# Reading a nanobody interface, side chain by side chain

A lysine on a strand near the target's N-terminus offers a binder both a positive charge and a long hydrocarbon stem. Beside it lie nonpolar helix and loop residues that make up much of the site. The target is a beta-lactamase hydrolase-like protein phosphatase-like domain-containing protein from Nostocales.

Target sequence: MHTIKKINNDLSICGQIDPEELKQLADEGYKSVLNLRSPDEQGFQDSEELDIQLLGLQYAHLPTKITEINPQIALQIFQKITELPKPTLIHCDSAVRAIAMVLMYIATKQGMCLEEAFKQAENLGLLENFVNVKS

Starting nanobody: QVQLQESGGGLVQAGGSLRLSCTYSGQTFYIDLGGWFRQAPGKERETVATIFDDDEYTQYADAVKGRFTISRDNAKDTVYLEMNSLKPEDTAVYYCASINIYGKGFRASNWGQGTQVTVSS

In silico complex, binder last:
């Protein structure tokens, strides 16, 4: 069971959304979804893009492996977050990638330089490649 | 400001077990991501385990997989690290941390003071 966590009025994060819960996004007033999962991840939802678009929401997909995140990729993700209609839900498998990118995005908008944002994320273990163990 | 306090450390023989607790006090924010970290003398602090949400997602360093379990009890505002089959290389000061998702974002200064775990051979 995933839980959507509201970060501010514009941005929320979660892990993988169950197909039966997608309608809830429209009901709660979300305007867009950003998916960070790579298609080769176990449990990737091939139908998600179509299902989201049928609900009238904008969908963006930026496949991102945690081990490949660098400043250029982070800026690409930040640009997409900026462009998408709000409120936006950003998700991955376990929300860790999503929370890392959203926190760094917010920090840089508040004046933190990108280098410092990466340092903070690394110090908190948010950019480490762990085996995900679901309970 | 959230205050974190670690407890449960101590001296234990190899193969033994300990349960560390990280209790939050003065909390003004919902805590979504918690973690346990450790630092041995002369080494950098490393991530041991993290937990997102109510045990839905956990992550472990390779060195502790199958031996350590992270869990969360929201009713007690506590994150636990259950450590089994302890080895001398697990000797370190163990720290807990949380990430404040509301309002203050990424500037989480929510580190505990640490609790010493010493594993004798």
């Amino acid at each position: 069971m995933h839980t959507i966590k509201k970060i501010n009025n514009d941005l929320s994060i979660c892990g993988q959304i169950d197909p039966e819960e997608l309608k809830q996004l429209a009901d709660e007033g979300y305007k867009s979804v950003l998916n960070l999962r790579s298609p080769d991840e176990q449990g990737f939802q091939d139908s998600e893009e179509l299902d989201i678009q049928l609900l009238g929401l904008q969908y963006a997909h930026l496949p991102t492996k945690i081990t490949e995140i660098n400043p250029q990729i982070a800026l690409q993700i930040f640009q997409k977050i900026t462009e998408l209609p709000k409120p936006t839900l950003i998700h991955c498998d376990s929300a860790v990638r999503a929370i890392a990118m959203v926190l760094m995005y917010i920090a840089t908008k508040q004046g933190m330089c990108l280098e410092e944002a990466f340092k903070q994320a690394e110090n908190l273990g948010l950019l480490e490649n762990f085996v995900n163990v679901k309970s | 400001q959230v205050q974190l306090q670690e407890s449960g450390g101590g001296l234990v023989q190899a193969g033994g077990s300990l349960r560390l607790s990280c209790t939050y006090s003065g909390q003004t924010f919902y805590i979504d991501l918690g973690g346990w970290f450790r630092q041995a003398p002369g080494k950098e602090r490393e991530t041991v385990a993290t937990i997102f949400d109510d045990d839905e997602y956990t992550q472990y360093a390779d060195a502790v997989k199958g031996r350590f379990t992270i869990s969360r009890d929201n009713a007690k505002d506590t994150v636990y690290l259950e450590m089994n089959s302890l080895k001398p290389e697990d000797t370190a000061v163990y720290y807990c941390a949380s990430i404040n998702i509301y309002g203050k974002g990424f500037r989480a200064s929510n580190w505990g003071q640490g609790t010493q775990v010493t594993v004798s051979s």

All structures and binding effects here are computed, not measured. Numbering is sequential along each chain. Substitutions are always in the binder, and each step is compared with the reference, the best design so far.

## Step 1

What do E56T, Y102D and R107Y do?

Prediction: The modelled interface holds level, so the reference stays. Binder Glu56, Tyr102 and Arg107 only graze the target, near its N-terminus or Met112. Thr56 and Asp102 remain marginal and Tyr107 finds no lasting partner, so there is probably little to lose here in this pose.

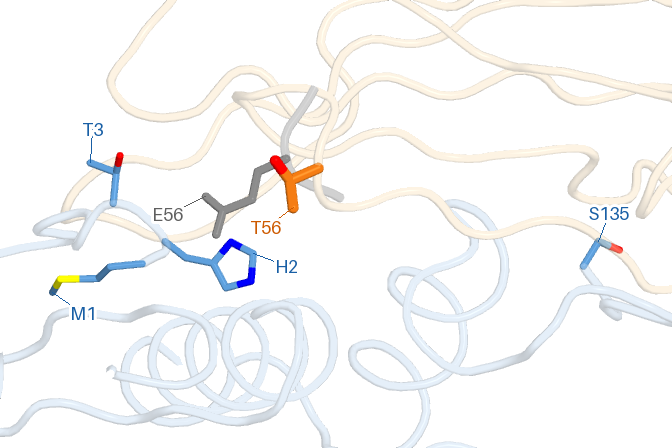
E56T beside target Met1, His2, Thr3 and Ser135, with the old side chain gray, the new one orange and target residues blue. These views use one predicted model apiece and draw its polar contacts as dashes; the discussion ignores those that don't recur across predictions.

## Step 2

How does the binder fare with F52G, T58H and Y102N?

Prediction: The modelled interface deteriorates, with no reliable pose. Binder Phe52 in CDR2 rests against target Lys5 and Ile13, and Thr58 hydrogen-bonds to the backbone of target Val133. Glycine removes the ring and histidine may disturb those bonds, but the effects cannot be separated.

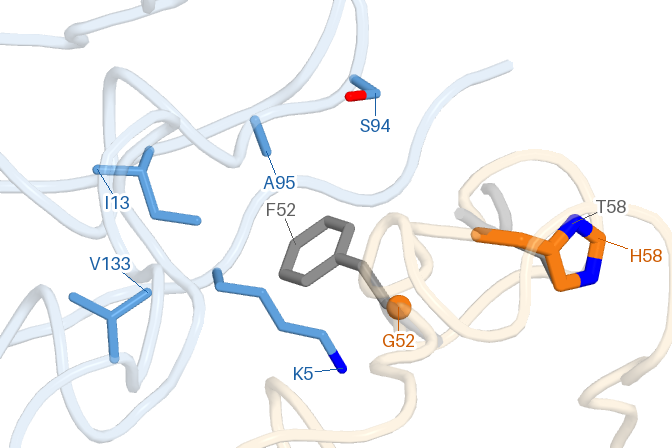
F52G and T58H near target Lys5, Ile13 and Val133.

## Step 3

What follows from Y30W, F52V and E56Q?

Prediction: Binding is predicted to diminish, and the binder's placement becomes uncertain. Binder Tyr30 and Glu56 have little contact to give up. Suspicion falls on Val52, which is nonpolar but may be too short to cover target Lys5 and Ile13.

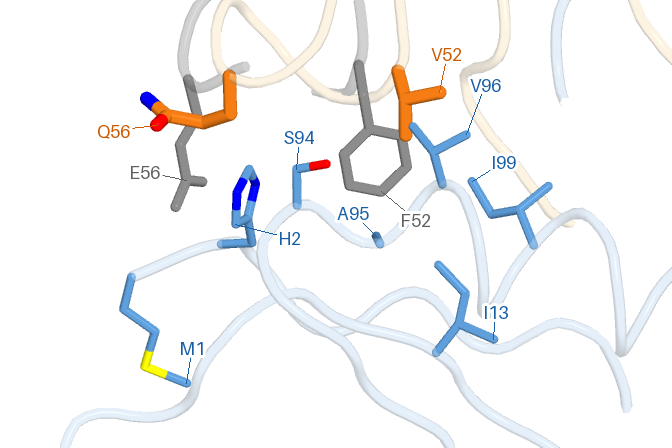
E56Q and F52V near target His2, Ile13 and Val96.

## Step 4

What happens with D32Q, Q59F and F106K?

Prediction: The set is expected to diminish binding and yields no dependable complex. Binder Phe106 in CDR3 nestles among target Leu103, Met104, Ala107, Leu124 and Leu126, where a lysine's charge would plausibly be costly. Replacing binder Gln59, which lies against target Val96 and Phe130, may also contribute.

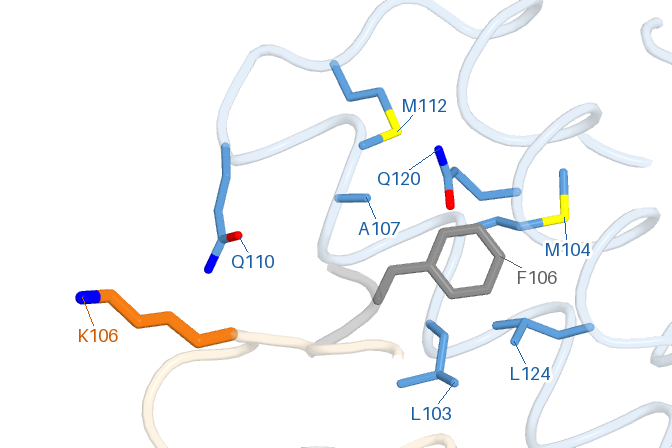
F106K, overlaid on the earlier pose, near target Leu103, Met104 and Leu124.

## Step 5

Where do Y30H, Y57R and Y102E lead?

Prediction: The interface deteriorates in the model, leaving the pose unresolved. Binder Tyr57 leans on target Ser94 and Lys134, so arginine could bring like charges together. That is tentative, since the other substitutions are not tested separately.

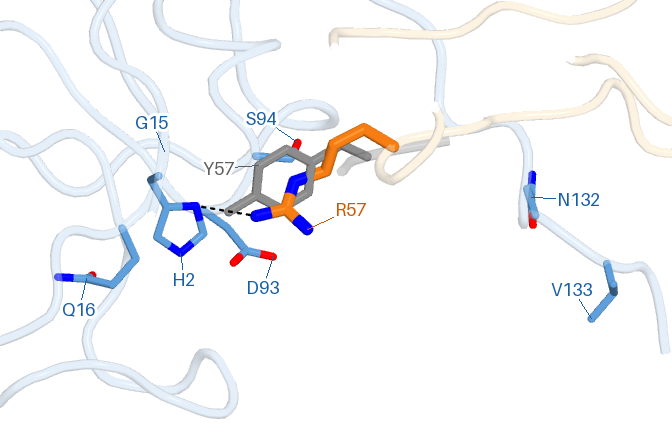
Y57R near target Asp93, Ser94 and Asn132.

## Step 6

What is the effect of F52S, Y57F and F106L?

Prediction: Computed binding diminishes, and no trustworthy pose emerges. Binder Phe57 keeps a ring and Leu106 stays hydrophobic, whereas small, polar Ser52 is unlikely to replace the packing against target Lys5 and Ile13. None can be blamed alone.

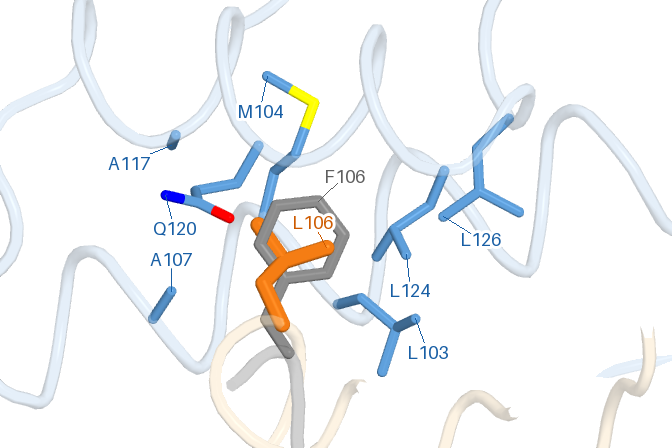
F106L among target Leu103, Ala107, Leu124 and Leu126.

## Step 7

How do D32T, L33M and Y102Q compare?

Prediction: Modelled binding is about unchanged, and the reference stands. In CDR1, binder Met33 meets target Leu126 as Leu33 does, suggesting that either nonpolar chain serves. Binder Thr32 makes no lasting contact, and Gln102 just brushes target Ile7.

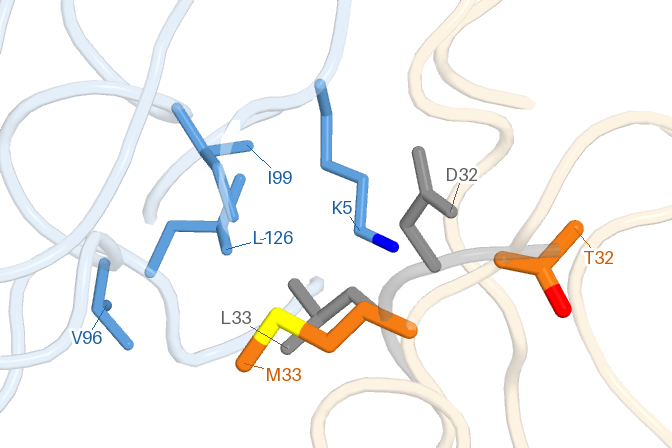
L33M and D32T near target Val96, Ile99 and Leu126.

## Step 8

What comes of F52T and Y57N?

Prediction: The pair is predicted to diminish binding, with no settled placement. Both CDR2 rings give way to short polar groups. This probably leaves less binder surface against target Lys5, Ile13 and Ser94.

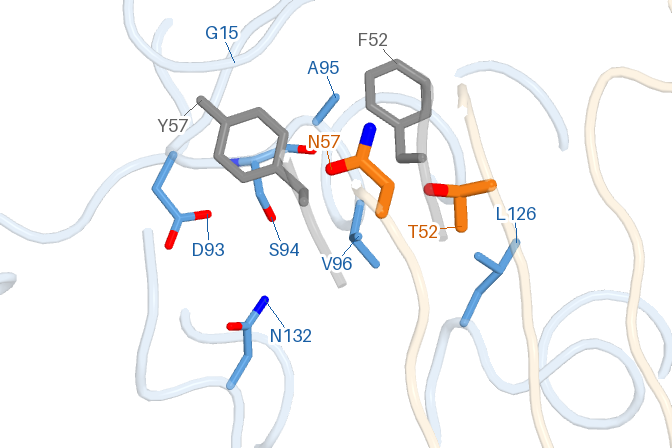
Y57N and F52T near target Ser94, Ala95 and Val96.

## Step 9

How does the interface respond to L33R, D53P and F106K?

Prediction: It deteriorates, and the model cannot place the binder reliably. Proline cannot keep binder Asp53's salt bridge to target Lys5. Binder Arg33 and Lys106 also put charges where nonpolar side chains meet target Leu126, so each change is a plausible cause.

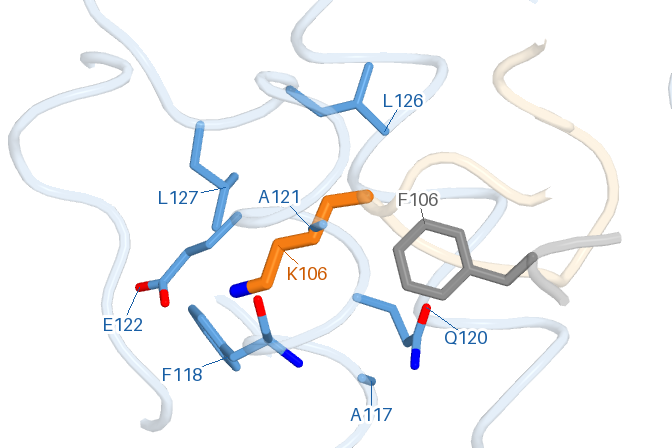
F106K, overlaid on the earlier pose, near target Gln120, Ala121 and Leu126.

## Step 10

What do F52Y, E56Y and I99T bring?

Prediction: Binding is expected to diminish, and the pose is in doubt. Binder Ile99 in CDR3 touches target Leu124 and Leu126, which should suit threonine less well. Binder Tyr52 keeps a ring, though its hydroxyl may fit poorly near target Ile13.

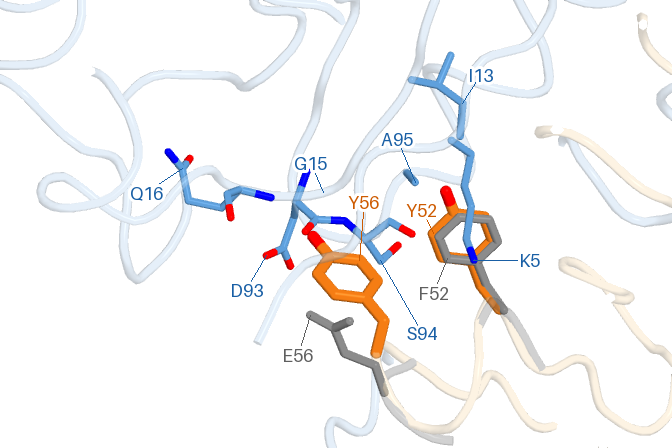
E56Y and F52Y, overlaid on the earlier pose, near target Lys5, Ile13 and Ser94.

## Step 11

What about Y30N with D53P?

Prediction: The modelled interface deteriorates and has no convincing arrangement. Binder Tyr30 has no lasting contact, making Pro53 the likelier cause. It removes the salt bridge to target Lys5 and constrains the CDR2 backbone.

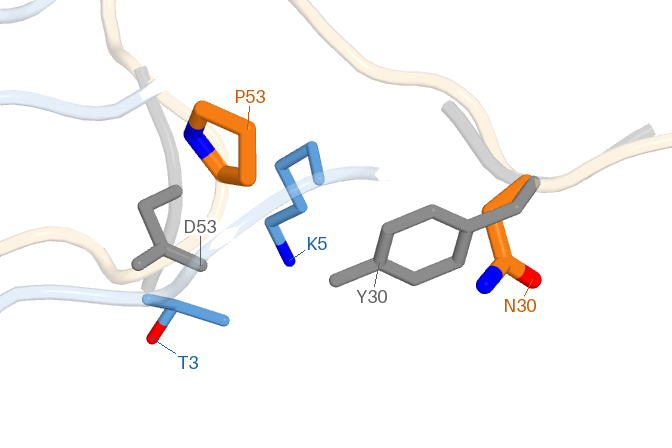
D53P and Y30N, overlaid on the earlier pose, near target Thr3 and Lys5.

## Step 12

How do D32Y and Q59V play out?

Prediction: Computed binding stays level despite a shifted pose, and the reference is kept. Binder Val59 still meets target Phe130 but trades Val96 for Gly125. Binder Thr47 loses its hydrogen bond to target Glu128, while Thr47 and Thr50 gain bonds to the target backbone at Asn123 and Leu124. Gains and losses appear to cancel.

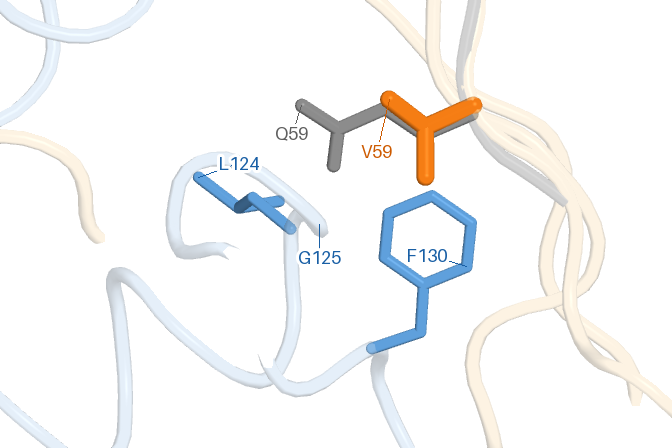
Q59V near target Leu124, Gly125 and Phe130, with the old binder overlaid on the new pose.

## Step 13

What results from T58H and I101M?

Prediction: Predicted binding diminishes, with no credible pose. Histidine again replaces binder Thr58 beside target Val133, and flexible methionine replaces binder Ile101 against target Ile7. Both designs carrying His58 fare worse, but neither isolates it.

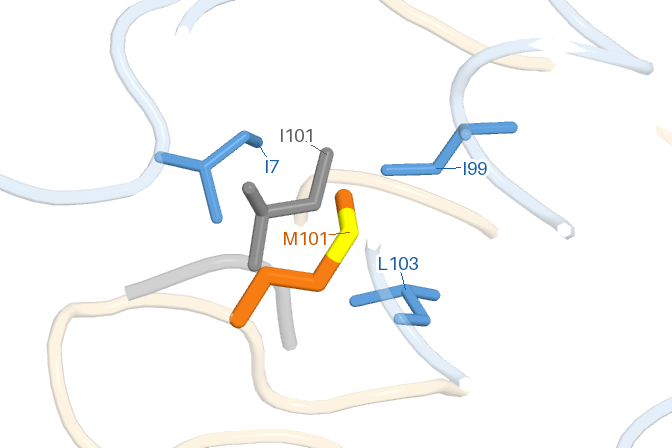
I101M near target Ile7, Ile99 and Leu103.

## Step 14

What changes with F52M, D53Y and Y57T?

Prediction: The modelled interface is about as good as the reference, which stays. The pose shifts, and binder Met52 moves to target Val96 and Leu126. Binder Tyr53 covers target Lys5, Ile13, Ala95 and Ile99 and hydrogen-bonds to the Thr3 backbone, while binder Thr57 only skims target Ser94. The new ring seems to take over Phe52's role, perhaps offsetting the lost salt bridge and bonds to target Val133.

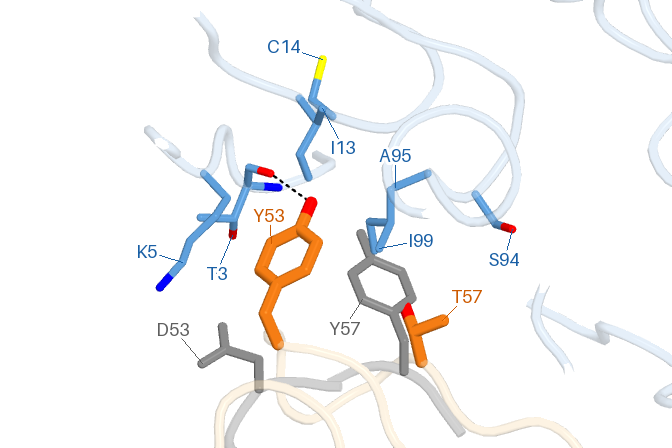
D53Y and Y57T near target Lys5, Ile13 and Ser94, with the old binder overlaid on the new pose.

## Step 15

Where do F106L and S109L leave the design?

Prediction: They are predicted to boost binding, and this becomes the reference. Binder Leu106 gives up most of phenylalanine's contacts, lying against target Ala107 and Met112 with its backbone bonded to Gln110. Binder Leu109 reaches target Asn123 and Leu124, where serine has no lasting contact. Elsewhere, binder Tyr102 settles against target Ile7 and Thr58 lets go of target Val133.

The leucines may work by sharing the helical surface. F106L also appears in the weaker design of step 6, so its value probably depends on its companions.

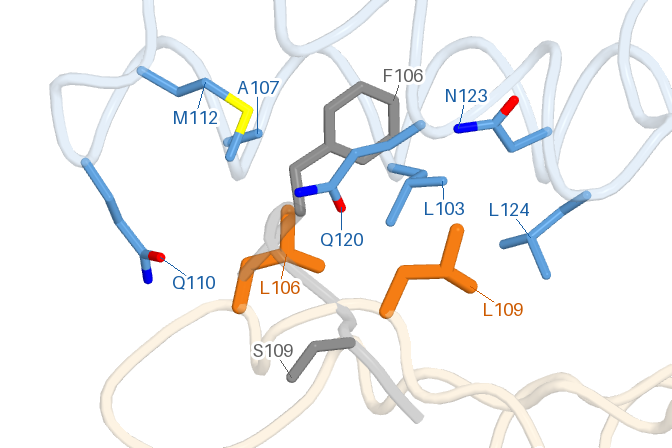
F106L and S109L near target Ala107, Met112 and Leu124, with the old binder overlaid on the new pose.

## Step 16

What do I99M and K104I do?

Prediction: The modelled interface deteriorates sharply, and no dependable pose remains. Binder Ile99 rests on target Leu124, while binder Lys104 only grazes target Gln110. As in step 10, isoleucine's branched, nonpolar shape may be hard to replace, although Ile104 could also upset CDR3.

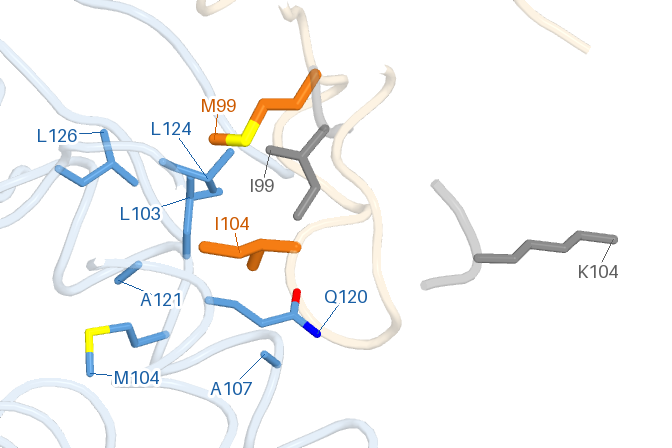
I99M and K104I near target Leu103, Ala107 and Leu124.

## Step 17

How does the design respond to I31F, Y57I and T58I?

Prediction: The modelled interface improves greatly, making this the new reference. Binder Tyr57's hydrogen bond to the target Thr3 backbone goes, and Ile57 lightly touches target Ser94, Ala95, Val96 and Ile99. Binder Ile58 brushes target Asn132, and Phe31 has no lasting partner.

These faint contacts do not explain the gain. It may be indirect: binder Arg107 now lies against target Leu103 and Ile106, while binder Leu106 moves from target Ala107 and Met112 to Gln110.

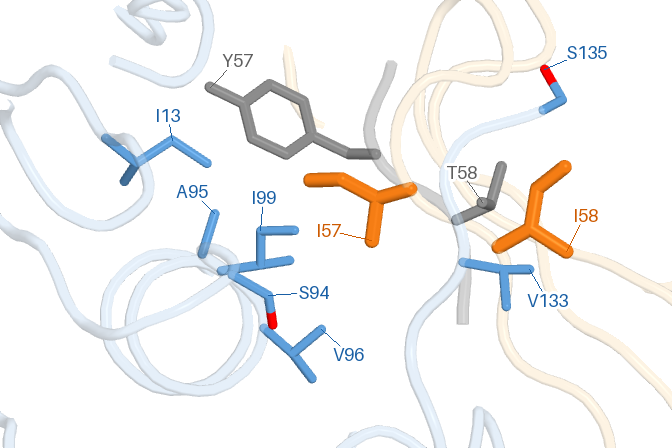
Y57I and T58I near target Ser94, Val96 and Val133.

## Step 18

What is the outcome of I58G and Y102V?

Prediction: Binding is predicted to diminish steeply, and the placement becomes unreliable. Binder Tyr102, marginal when replaced without cost in steps 1 and 7, now spans target Lys5, Lys6 and Ile7, probably beyond valine's reach. Glycine at binder position 58 may also loosen CDR2.

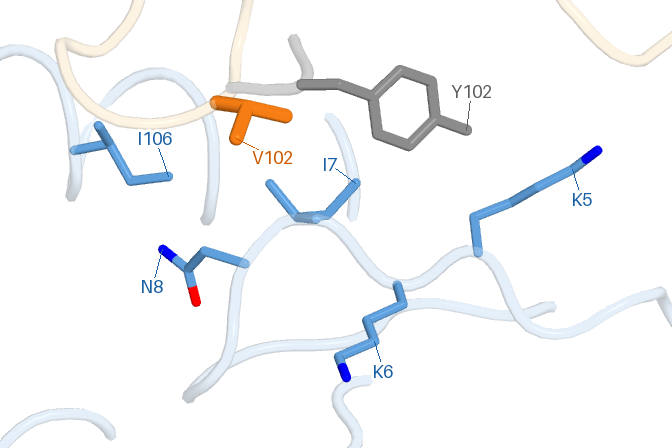
Y102V, overlaid on the earlier pose, near target Lys5, Lys6 and Ile7.

## What the target asks of a binder

The best design comes from step 17 and carries I31F, Y57I, T58I, F106L and S109L. Its predicted binding is far better than at the start, and its modelled pose is confident.

Final nanobody: QVQLQESGGGLVQAGGSLRLSCTYSGQTFYFDLGGWFRQAPGKERETVATIFDDDEIIQYADAVKGRFTISRDNAKDTVYLEMNSLKPEDTAVYYCASINIYGKGLRALNWGQGTQVTVSS

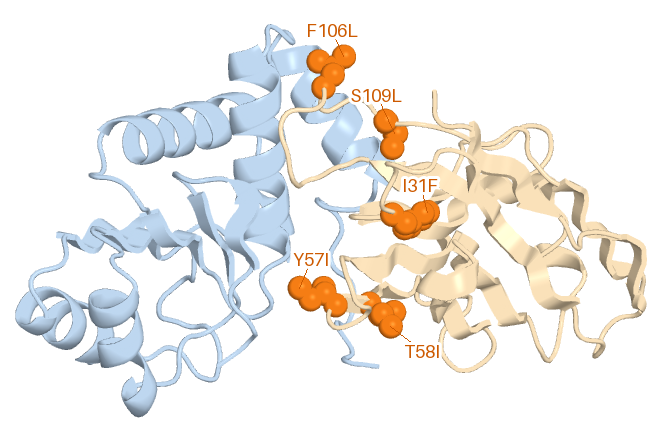
The final complex, with the target pale blue, the binder pale orange and side chains that differ from the start as orange spheres.

At the target's strands, the predictions favor a ring over Lys5 and Ile13, supplied by binder Phe52, with acidic partners for Lys5 at binder positions 53, 54 and 56. Binder Ile101 and Tyr102 cover target Ile7.

Along the helices, they favor nonpolar contact. Binder Phe37, Ile99 and Leu109 meet target Leu124, and binder Arg107 lies across target Leu103, Ile106 and Ala107. Binder Leu106 rests on target Gln110, and the CDR3 backbone hydrogen-bonds to target Gln110 and Gln120. In the loops, target Leu126 takes leucine or methionine at binder position 33, while target Phe130 meets binder Thr47 and Gln59. The best design also has isoleucines at binder positions 57 and 58, though their direct contacts are light.

The predictions disfavor small residues at binder position 52, proline at 53, histidine or glycine at 58, lysine at 106, and replacing Ile99 or, in the final pose, Tyr102. All were tried in combination, so these lessons remain inferences.